# Binder interface review: a Vibrionaceae TetR family regulator

One lysine stands out at this site on the target, a TetR family transcriptional regulator from Vibrionaceae. Although its tip is charged, the starting 81-residue minibinder meets it with leucine and aromatic side chains. All structures and outcomes here are computed, so experiments could tell a different story.

Target sequence: MNIAMIRYYFGNKAGLFEAMLRETLRPMQLQMQKLIDESNHDNFLDLMRTYYKEMAKVPKFPRLVAQVMNMPPSEVQRELLEKVFIDIAKPAQDVIFEKLIDHGVLRKDMDPKLCRISYISLMVFPFIAPPPLLALHGIELNEDFLNRLIEHNIQLMSEGFVNPTSTSKLQD

Starting binder: SLEDEVKELVEKLKKKIEIMEELAEEYKKYSPIFAKYIESQAEYMGDVVEEVEEMLEKGEGDLRDLREALELLRYLSQNFV

In silico complex, binder last:
């Protein structure tokens, strides 16, 4: 057996890999489309709730996605994942946070790109965090913890960490 | 030796295959297509293991064959679920 034949064999399984990605990500795709169609507070937060609910069922899936994204760009799995991501997520990435600001869901003084990366961080990192790192911080990502974490993050996004009324500007 | 390194990775990959088969069984009730993908990968890895073990048993592999096997086994050990 040689490496050329091995890569050819994986190419024959590329259809299954793509179908698996699209089907597993379909709940997020549907929620993303709903958010595009109706850019409101509930749909904005429901995208993250959907991610937590679906990924908690199959936690190896988000880890596989992260692993594939770290592969060389020439790998078949990497190319397929990027194709799927563009098809599913790119329409939302281009416009949605700007719409959320325009519709008053997000504050007018917010930068849409900074909002996007912060939102993605709160949504994705718990599922791809290295297990040894979580263990060092005394964190076990079980169902109870994930349910509490999503509600915590929703409150964090809605209200923020720092009480605006406690700033030094208000004291002066 | 190169042969010893190949044998070590074969055993590592066999353990990974077992873990993947258990995971696929667990995931069937949540995502049948992801379970099927995992099973497909485990089957492929098993085919590779069988081919490499046959090569070793028959003493047929030269240094080039062993290096190719090592590279493939390292790739599979690191890059699949």
């Amino acid at each position: 057996m040689n490496i050329a034949m091995i890569r050819y064999y994986f190419g024959n399984k590329a259809g299954l890999f793509e179908a698996m990605l699209r089907e597993t990500l379909r709940p997020m795709q549907l929620q993303m489309q709903k958010l595009i169609d109706e850019s409101n507070h509930d749909n904005f937060l429901d995208l993250m709730r959907t991610y937590y609910k679906e990924m908690a069922k199959v936690p190896k899936f988000p880890r596989l996605v992260a692993q594939v994204m770290n592969m060389p760009p020439s790998e078949v799995q990497r190319e397929l994942l990027e194709k799927v991501f563009i098809d599913i997520a790119k329409p939302a990435q281009d416009v949605i946070f700007e719409k959320l600001i325009d519709h008053g869901v997000l504050r007018k003084d917010m930068d849409p790109k900074l909002c996007r990366i912060s939102y993605i961080s709160l949504m994705v990192f718990p599922f791809i965090a290295p297990p040894p790192l979580l263990a060092l911080h005394g964190i076990e990502l079980n169902e109870d913890f994930l349910n509490r974490l999503i509600e915590h993050n929703i409150q964090l996004m809605s209200e923020g960490f720092v009480n605006p009324t406690s700033t030094s500007k208000l004291q002066d | 030796s190169l042969e010893d390194e190949v044998k070590e990775l074969v055993e590592k990959l066999k353990k990974k295959i077992e873990i993947m088969e258990e995971l696929a069984e667990e995931y069937k009730k949540y995502s049948p297509i992801f379970a099927k993908y995992i099973e497909s990968q485990a089957e492929y890895m098993g085919d590779v293991v069988e081919e490499v073990e046959e090569m070793l048993e028959k003493g047929e592999g030269d240094l080039r064959d062993l290096r190719e096997a090592l590279e493939l086994l390292r790739y599979l050990s690191q890059n699949f679920v």

Each mutant is built on the best design so far, and its substitutions carry forward only where stated.

## The middle helix and its neighbours

The predicted affinity of the Y30Q/I33N mutant, set against the starting design, comes out far behind. Binder Gln30 keeps the tyrosine's contact with target Lys57, but Asn33 retains only target Glu23, where isoleucine also covers Ala19 and Met20. Polar asparagine probably suits that nonpolar patch poorly, though Y30Q may share the blame.

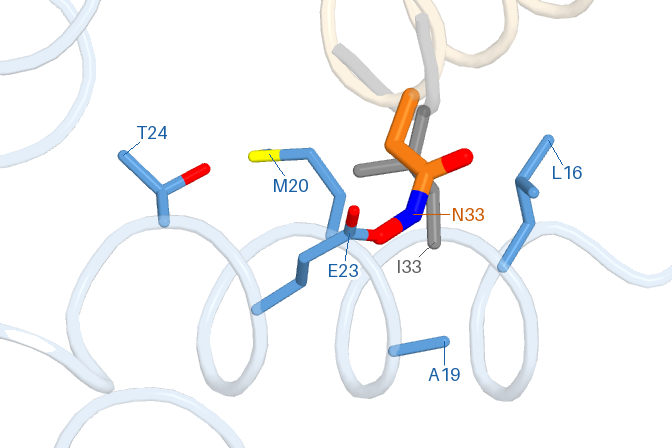
I33N, with the old side chain gray, the new one orange, and target residues including Ala19, Met20 and Glu23 blue. These views use one predicted model apiece and draw its polar contacts as dashes; some don't hold up in repeat predictions, and the text doesn't count them.

The S40D/L66I mutant may well bind more tightly than the starting design, by prediction, and both substitutions carry forward. Binder Ser40 only grazes target Lys13, whereas Asp40 forms a salt bridge with it and bonds through its backbone to target Tyr9. Charge pairing may help, but L66I is not tested separately and could contribute despite making no lasting target contact.

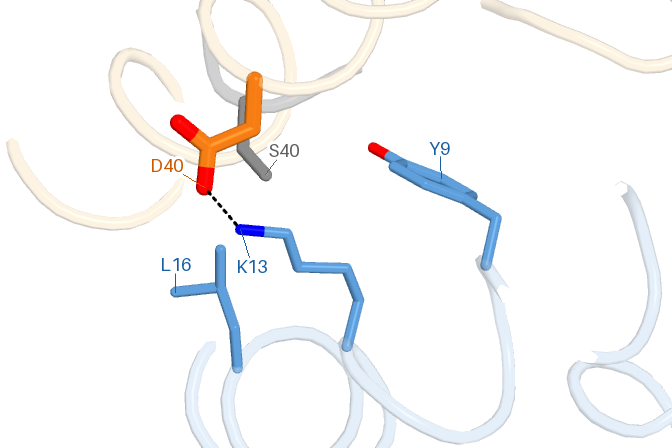
S40D beside target Tyr9, Lys13 and Leu16.

E21K with N79S seems to enhance predicted affinity, and both are kept. In helix 3, binder Asn79 touches target Met71 and bonds through its backbone to Gln67. The smaller Ser79 settles against target Arg63, Leu64 and Gln67, hydrogen-bonding to the last. That fit is the likelier explanation, since binder position 21 stays off the interface.

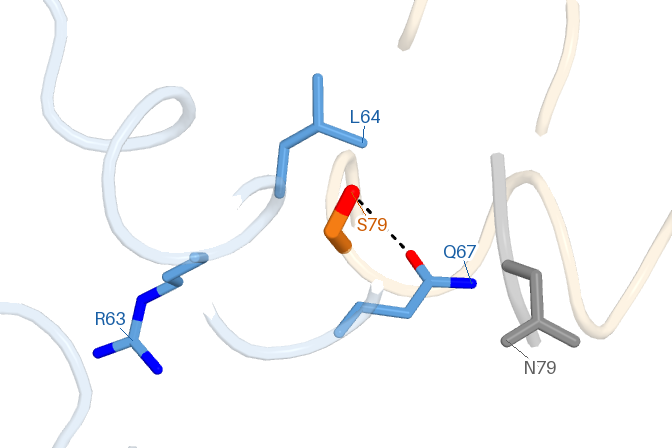
N79S near target Arg63, Leu64 and Gln67, with the old binder overlaid on the new pose.

For Y44K with L76F, computed affinity falls far behind the best design so far. Binder Lys44 gives up the tyrosine's packing on target Ile6 and its bond to the Met5 backbone, instead bonding to the target's Tyr9 backbone and lying against like-charged Lys13. Binder Phe76 keeps the leucine's contact with target Phe10 and adds Met71 and Gln67. Either the lost ring at 44 or the extra bulk at 76 could be responsible.

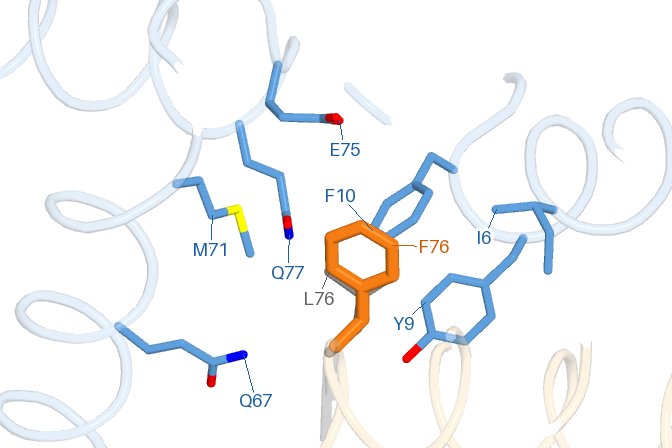
L76F among target Phe10, Gln67 and Met71.

The Y37Q/A69V mutant is expected to bind far less tightly than the best design so far. Binder Tyr37 lies across target Leu16, Phe17 and Met20 and bonds to Gln77, while binder Ala69 sits against target Met1, Asn2 and Ile6. The mutant cannot be placed reliably on the target, so lost aromatic packing and crowding by valine remain conjectures.

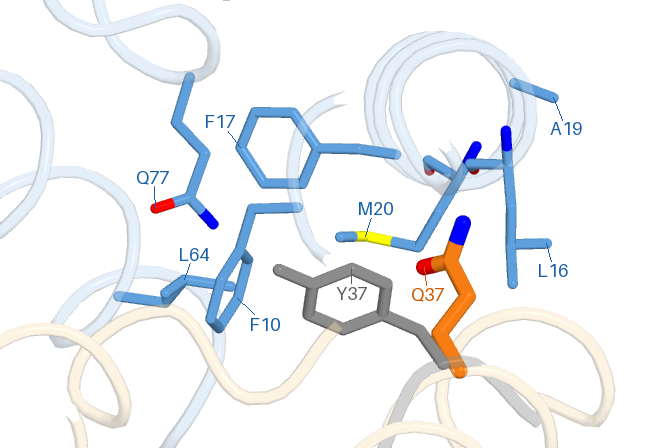
Y37Q, overlaid on the earlier design's pose, near target Leu16, Phe17 and Met20.

## The target's Lys60 patch and amino terminus

L23Q with Y27Q seems to diminish predicted affinity sharply. In helix 1, binder Gln23 still touches target Lys60. Binder Gln27, however, reaches only target Val58, losing the tyrosine's packing on Pro59 and Lys60 and its bond to the Lys60 backbone. Flexible amides are probably poor replacements for this nonpolar cover.

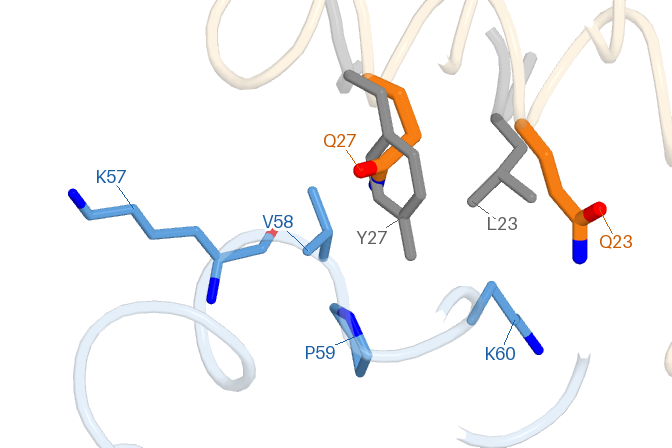
Y27Q and L23Q facing target Val58, Pro59 and Lys60.

The modelled affinity of K16R/L72Y comes out ahead of the best design so far, and both substitutions carry forward. Binder Tyr72 preserves the leucine's packing on target Ile3, Ile6 and Arg7, and adds hydrogen bonds to Arg7 and Glu75. A ring with a polar tip appears to suit this mixed surface. Binder position 16 has no stable target contact before or after.

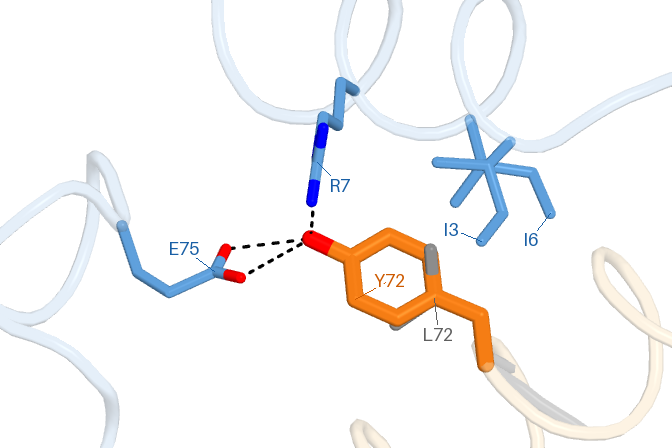
L72Y among target Ile3, Ile6, Arg7 and Glu75.

The E51Q/V52E mutant may well bind less tightly, as modelled. Binder Gln51 largely lets go of target Met1, while Glu52, replacing a valine that scarcely reaches it, packs there and bonds to its backbone. Binder Ala69 meanwhile loses target Met1 and Asn2, suggesting that the new bond comes at the expense of nearby packing.

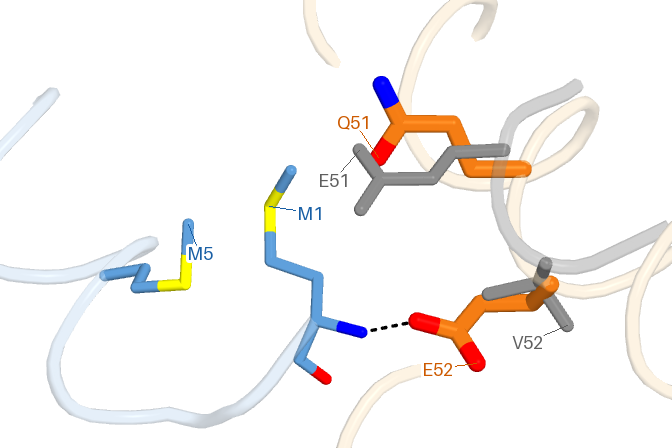
V52E and E51Q beside target Met1 and Met5.

## Rings across the central face

S31Q with D40W seems to leave predicted affinity intact, and neither is adopted. Binder Gln31, in a loop, rests on target Thr24 and Val58, which serine only brushes. Binder Trp40 trades the aspartate's salt bridge for packing on target Phe10 and Lys13. Either the new contacts compensate or the bridge is worth little.

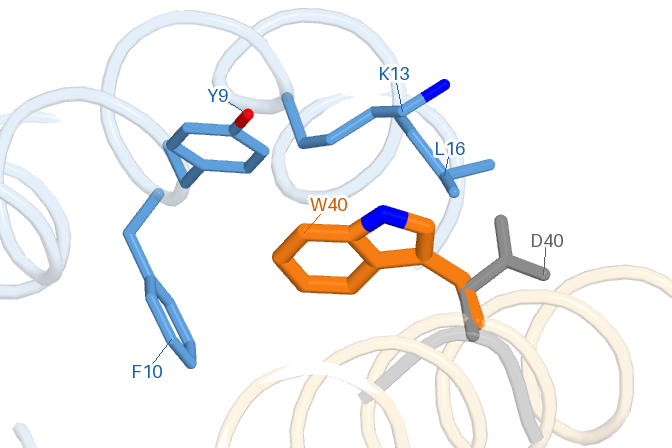
D40W near target Tyr9, Phe10 and Lys13.

With Y27W and S79V, predicted affinity comes out far behind the best design so far. Binder Trp27 still covers target Val58, Pro59 and Lys60 but lacks the tyrosine's bond to the Lys60 backbone. Binder Val79 loses the serine's contact with target Arg63 and its bond to Gln67. Both substitutions remove a hydroxyl, which suggests that packing alone is insufficient at one or both positions.

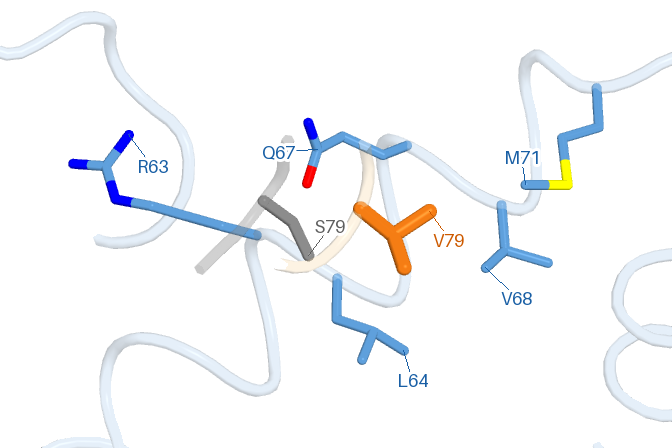
S79V beside target Arg63, Leu64 and Gln67.

The Y37F/D40A mutant is predicted to bind about as tightly as the best design so far. Binder Phe37 keeps the packing on target Leu16, Phe17 and Met20 without the bond to Gln77. Binder Ala40 keeps the backbone bond to target Tyr9 without the bridge to Lys13. Neither lost interaction appears essential, which leaves the earlier S40D/L66I gain partly unexplained.

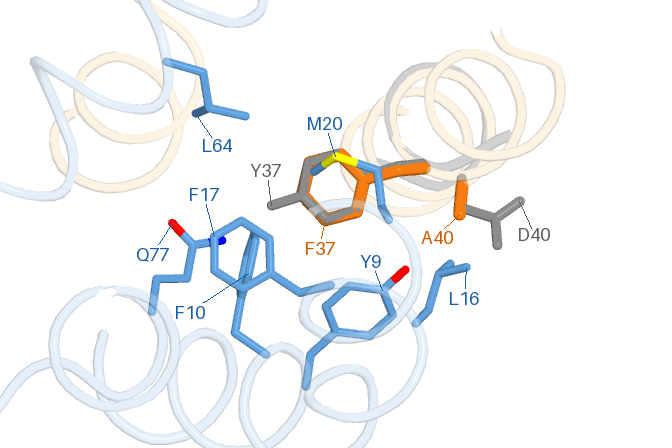
Y37F and D40A with target Tyr9, Leu16, Phe17, Met20 and Gln77.

F34Y with E68I seems to diminish computed affinity. Binder Tyr34 gains a bond to the backbone of target Phe61 but loses the phenylalanine's contacts with Lys60 and Leu64. Binder Ile68 hardly reaches target Ile3, on which the glutamate rests. The added hydroxyl may shift the ring within a largely nonpolar pocket, though the two effects cannot be separated.

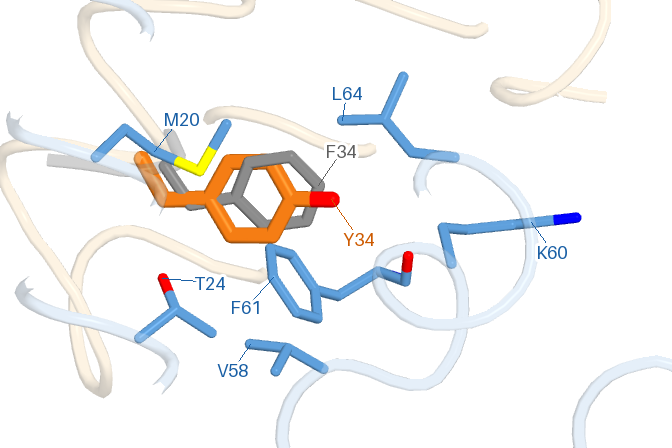
F34Y among target Met20, Val58, Lys60, Phe61 and Leu64.

The predicted affinity of Y72L/L73K trails the best design so far by a wide margin. Binder Leu72 holds none of the tyrosine's contacts, Lys73 withdraws from target Ile6, and binder Leu76 loses target Phe10. Leucine at 72 does pack in earlier designs, so placing a charge at 73, beside a nonpolar target residue, probably adds to the damage.

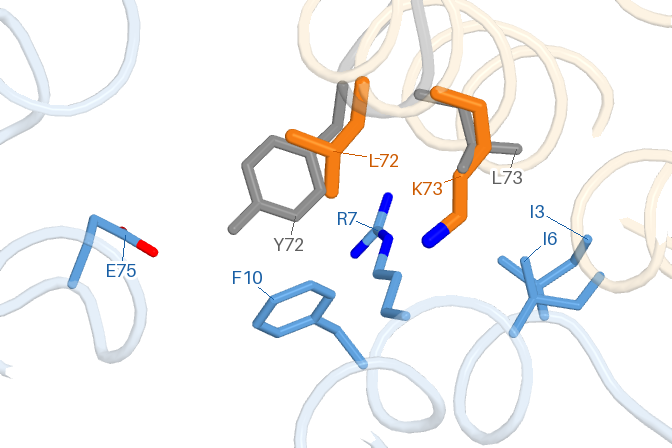
Y72L and L73K near target Ile3, Ile6, Arg7 and Glu75.

The Y72F/L76E mutant may well bind less tightly, according to the prediction. Binder Phe72 still lies on target Ile3, Ile6 and Arg7 and reaches Phe10, but cannot make the tyrosine's bonds to Arg7 and Glu75. Binder Glu76 puts a carboxylate where leucine meets target Phe10. The missing hydroxyl and the cost of desolvating a charge are both plausible causes.

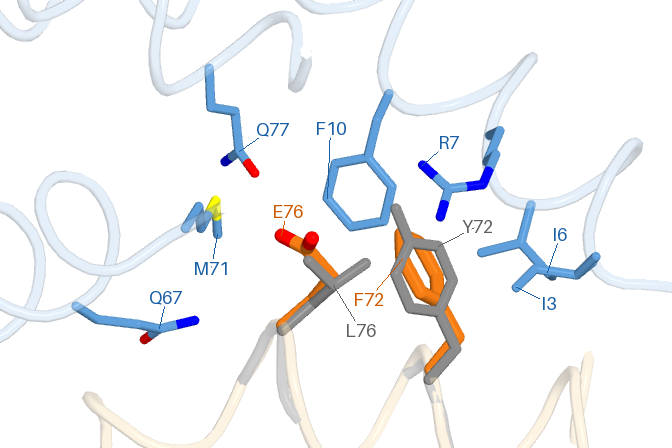
Y72F and L76E with target Ile6, Arg7, Phe10 and Gln67.

F34L with Y37F seems to leave modelled affinity unchanged. Binder Leu34 retains target Met20, Val58 and Phe61 while giving up Lys60 and Leu64, and binder Phe37 again packs without bonding to target Gln77. Binder Tyr34 loses the same contacts as Leu34, so nonpolar character may matter more here than reach or aromaticity.

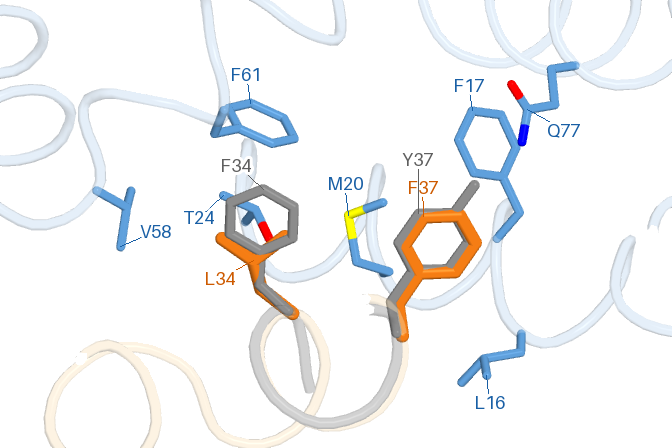
F34L and Y37F against target Leu16, Phe17, Met20, Val58 and Phe61.

## The rim around target Arg63 and Leu64

For L23E with F80E, expected affinity comes out far behind the best design so far. Binder Glu23 forms a salt bridge with target Lys60, where leucine simply packs, and binder Glu80 leaves target Leu64 to pair with Arg63. Binder Phe34 and Ser79 also lose target Leu64. These charge pairs, probably exposed to water, apparently cannot repay the lost nonpolar contact.

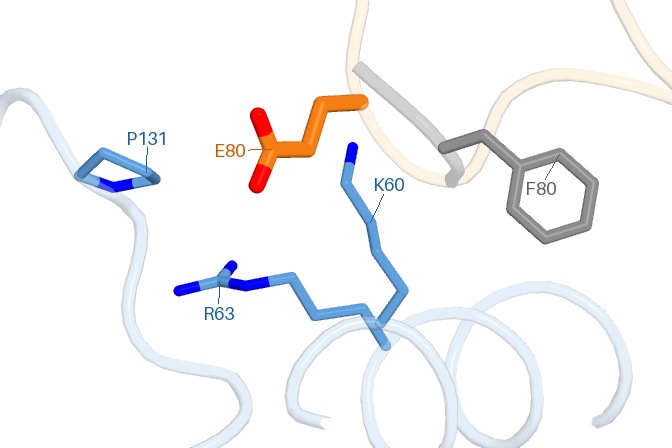
F80E near target Lys60, Arg63 and Pro131, with the old binder overlaid on the new pose.

The E51S/F80Y mutant is computed to bind about as tightly as the best design so far. The shorter binder Ser51 only skims target Met1, and binder Tyr80 exchanges packing on target Leu64 for glancing contact with it and Lys60. Both original contacts seem able to loosen at little cost.

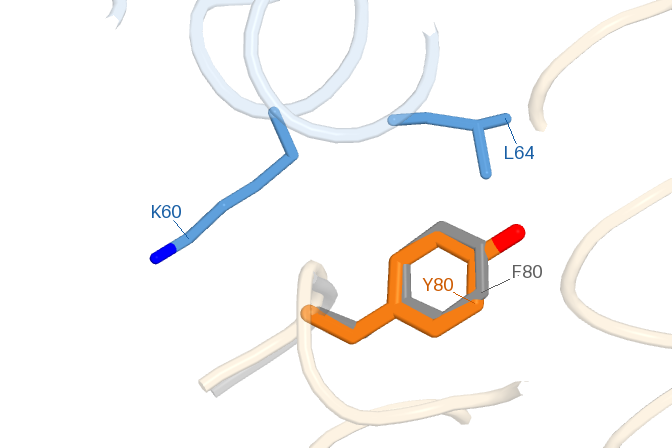
F80Y beside target Lys60 and Leu64.

L23I with F80Y seems to diminish predicted affinity. Binder Tyr80 again sits loosely, while Ile23, like leucine, touches target Lys60. Because F80Y is tolerated alongside E51S, suspicion falls on L23I. Branching close to the backbone may suit this helix less well, but the contacts offer no clear explanation.

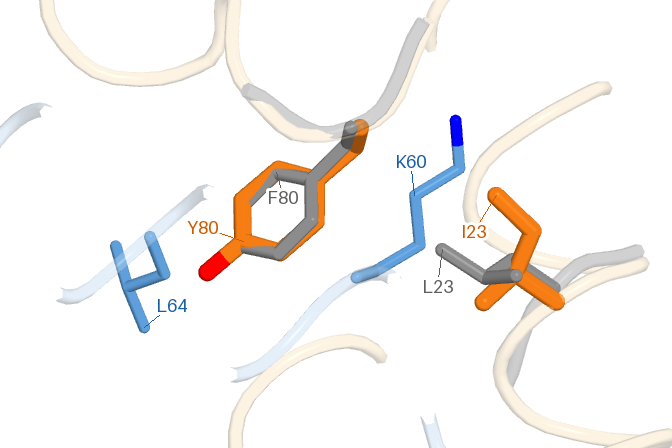
F80Y and L23I near target Lys60 and Leu64.

## The interface as a whole

The best design overall carries K16R, E21K, S40D, L66I, L72Y and N79S. It is predicted to bind far more tightly than the starting design, with a confidently modelled interface.

Final binder: SLEDEVKELVEKLKKRIEIMKELAEEYKKYSPIFAKYIEDQAEYMGDVVEEVEEMLEKGEGDLRDIREALEYLRYLSQSFV

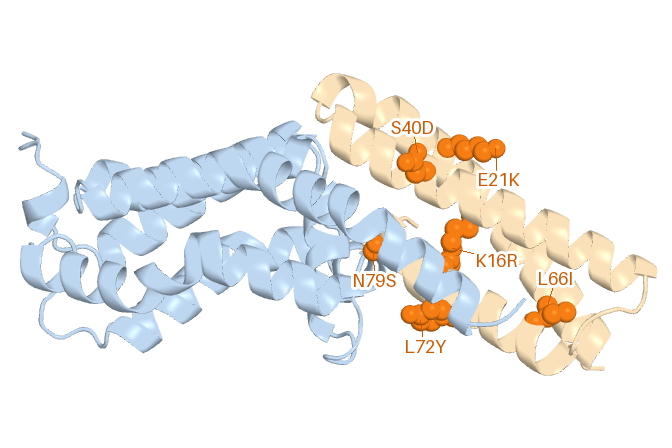
The final complex, with the target pale blue, the binder pale orange and side chains that differ from the start as orange spheres.

The predictions favor a nonpolar centre flanked by well-placed hydroxyls, although paired substitutions make each assignment an inference. At the centre, binder Ile33, phenylalanine or leucine at 34, and tyrosine or phenylalanine at 37 cover the patch around target Met20. Nearby, binder Tyr27 bonds to the backbone of target Lys60, binder Tyr72 to target Arg7 and Glu75, and binder Ser79 to target Gln67. The models also favor keeping binder Tyr44 and Leu73 on target Ile6, binder Leu76 on target Phe10, and binder Leu23 on target Lys60.

Binder positions 31, 40 and 51 appear more permissive, and 80 accepts tyrosine as well as phenylalanine. The predictions discourage amides at binder positions 23, 27, 33 and 37, and charges at 23, 44, 73, 76 and 80, even where a salt bridge is on offer.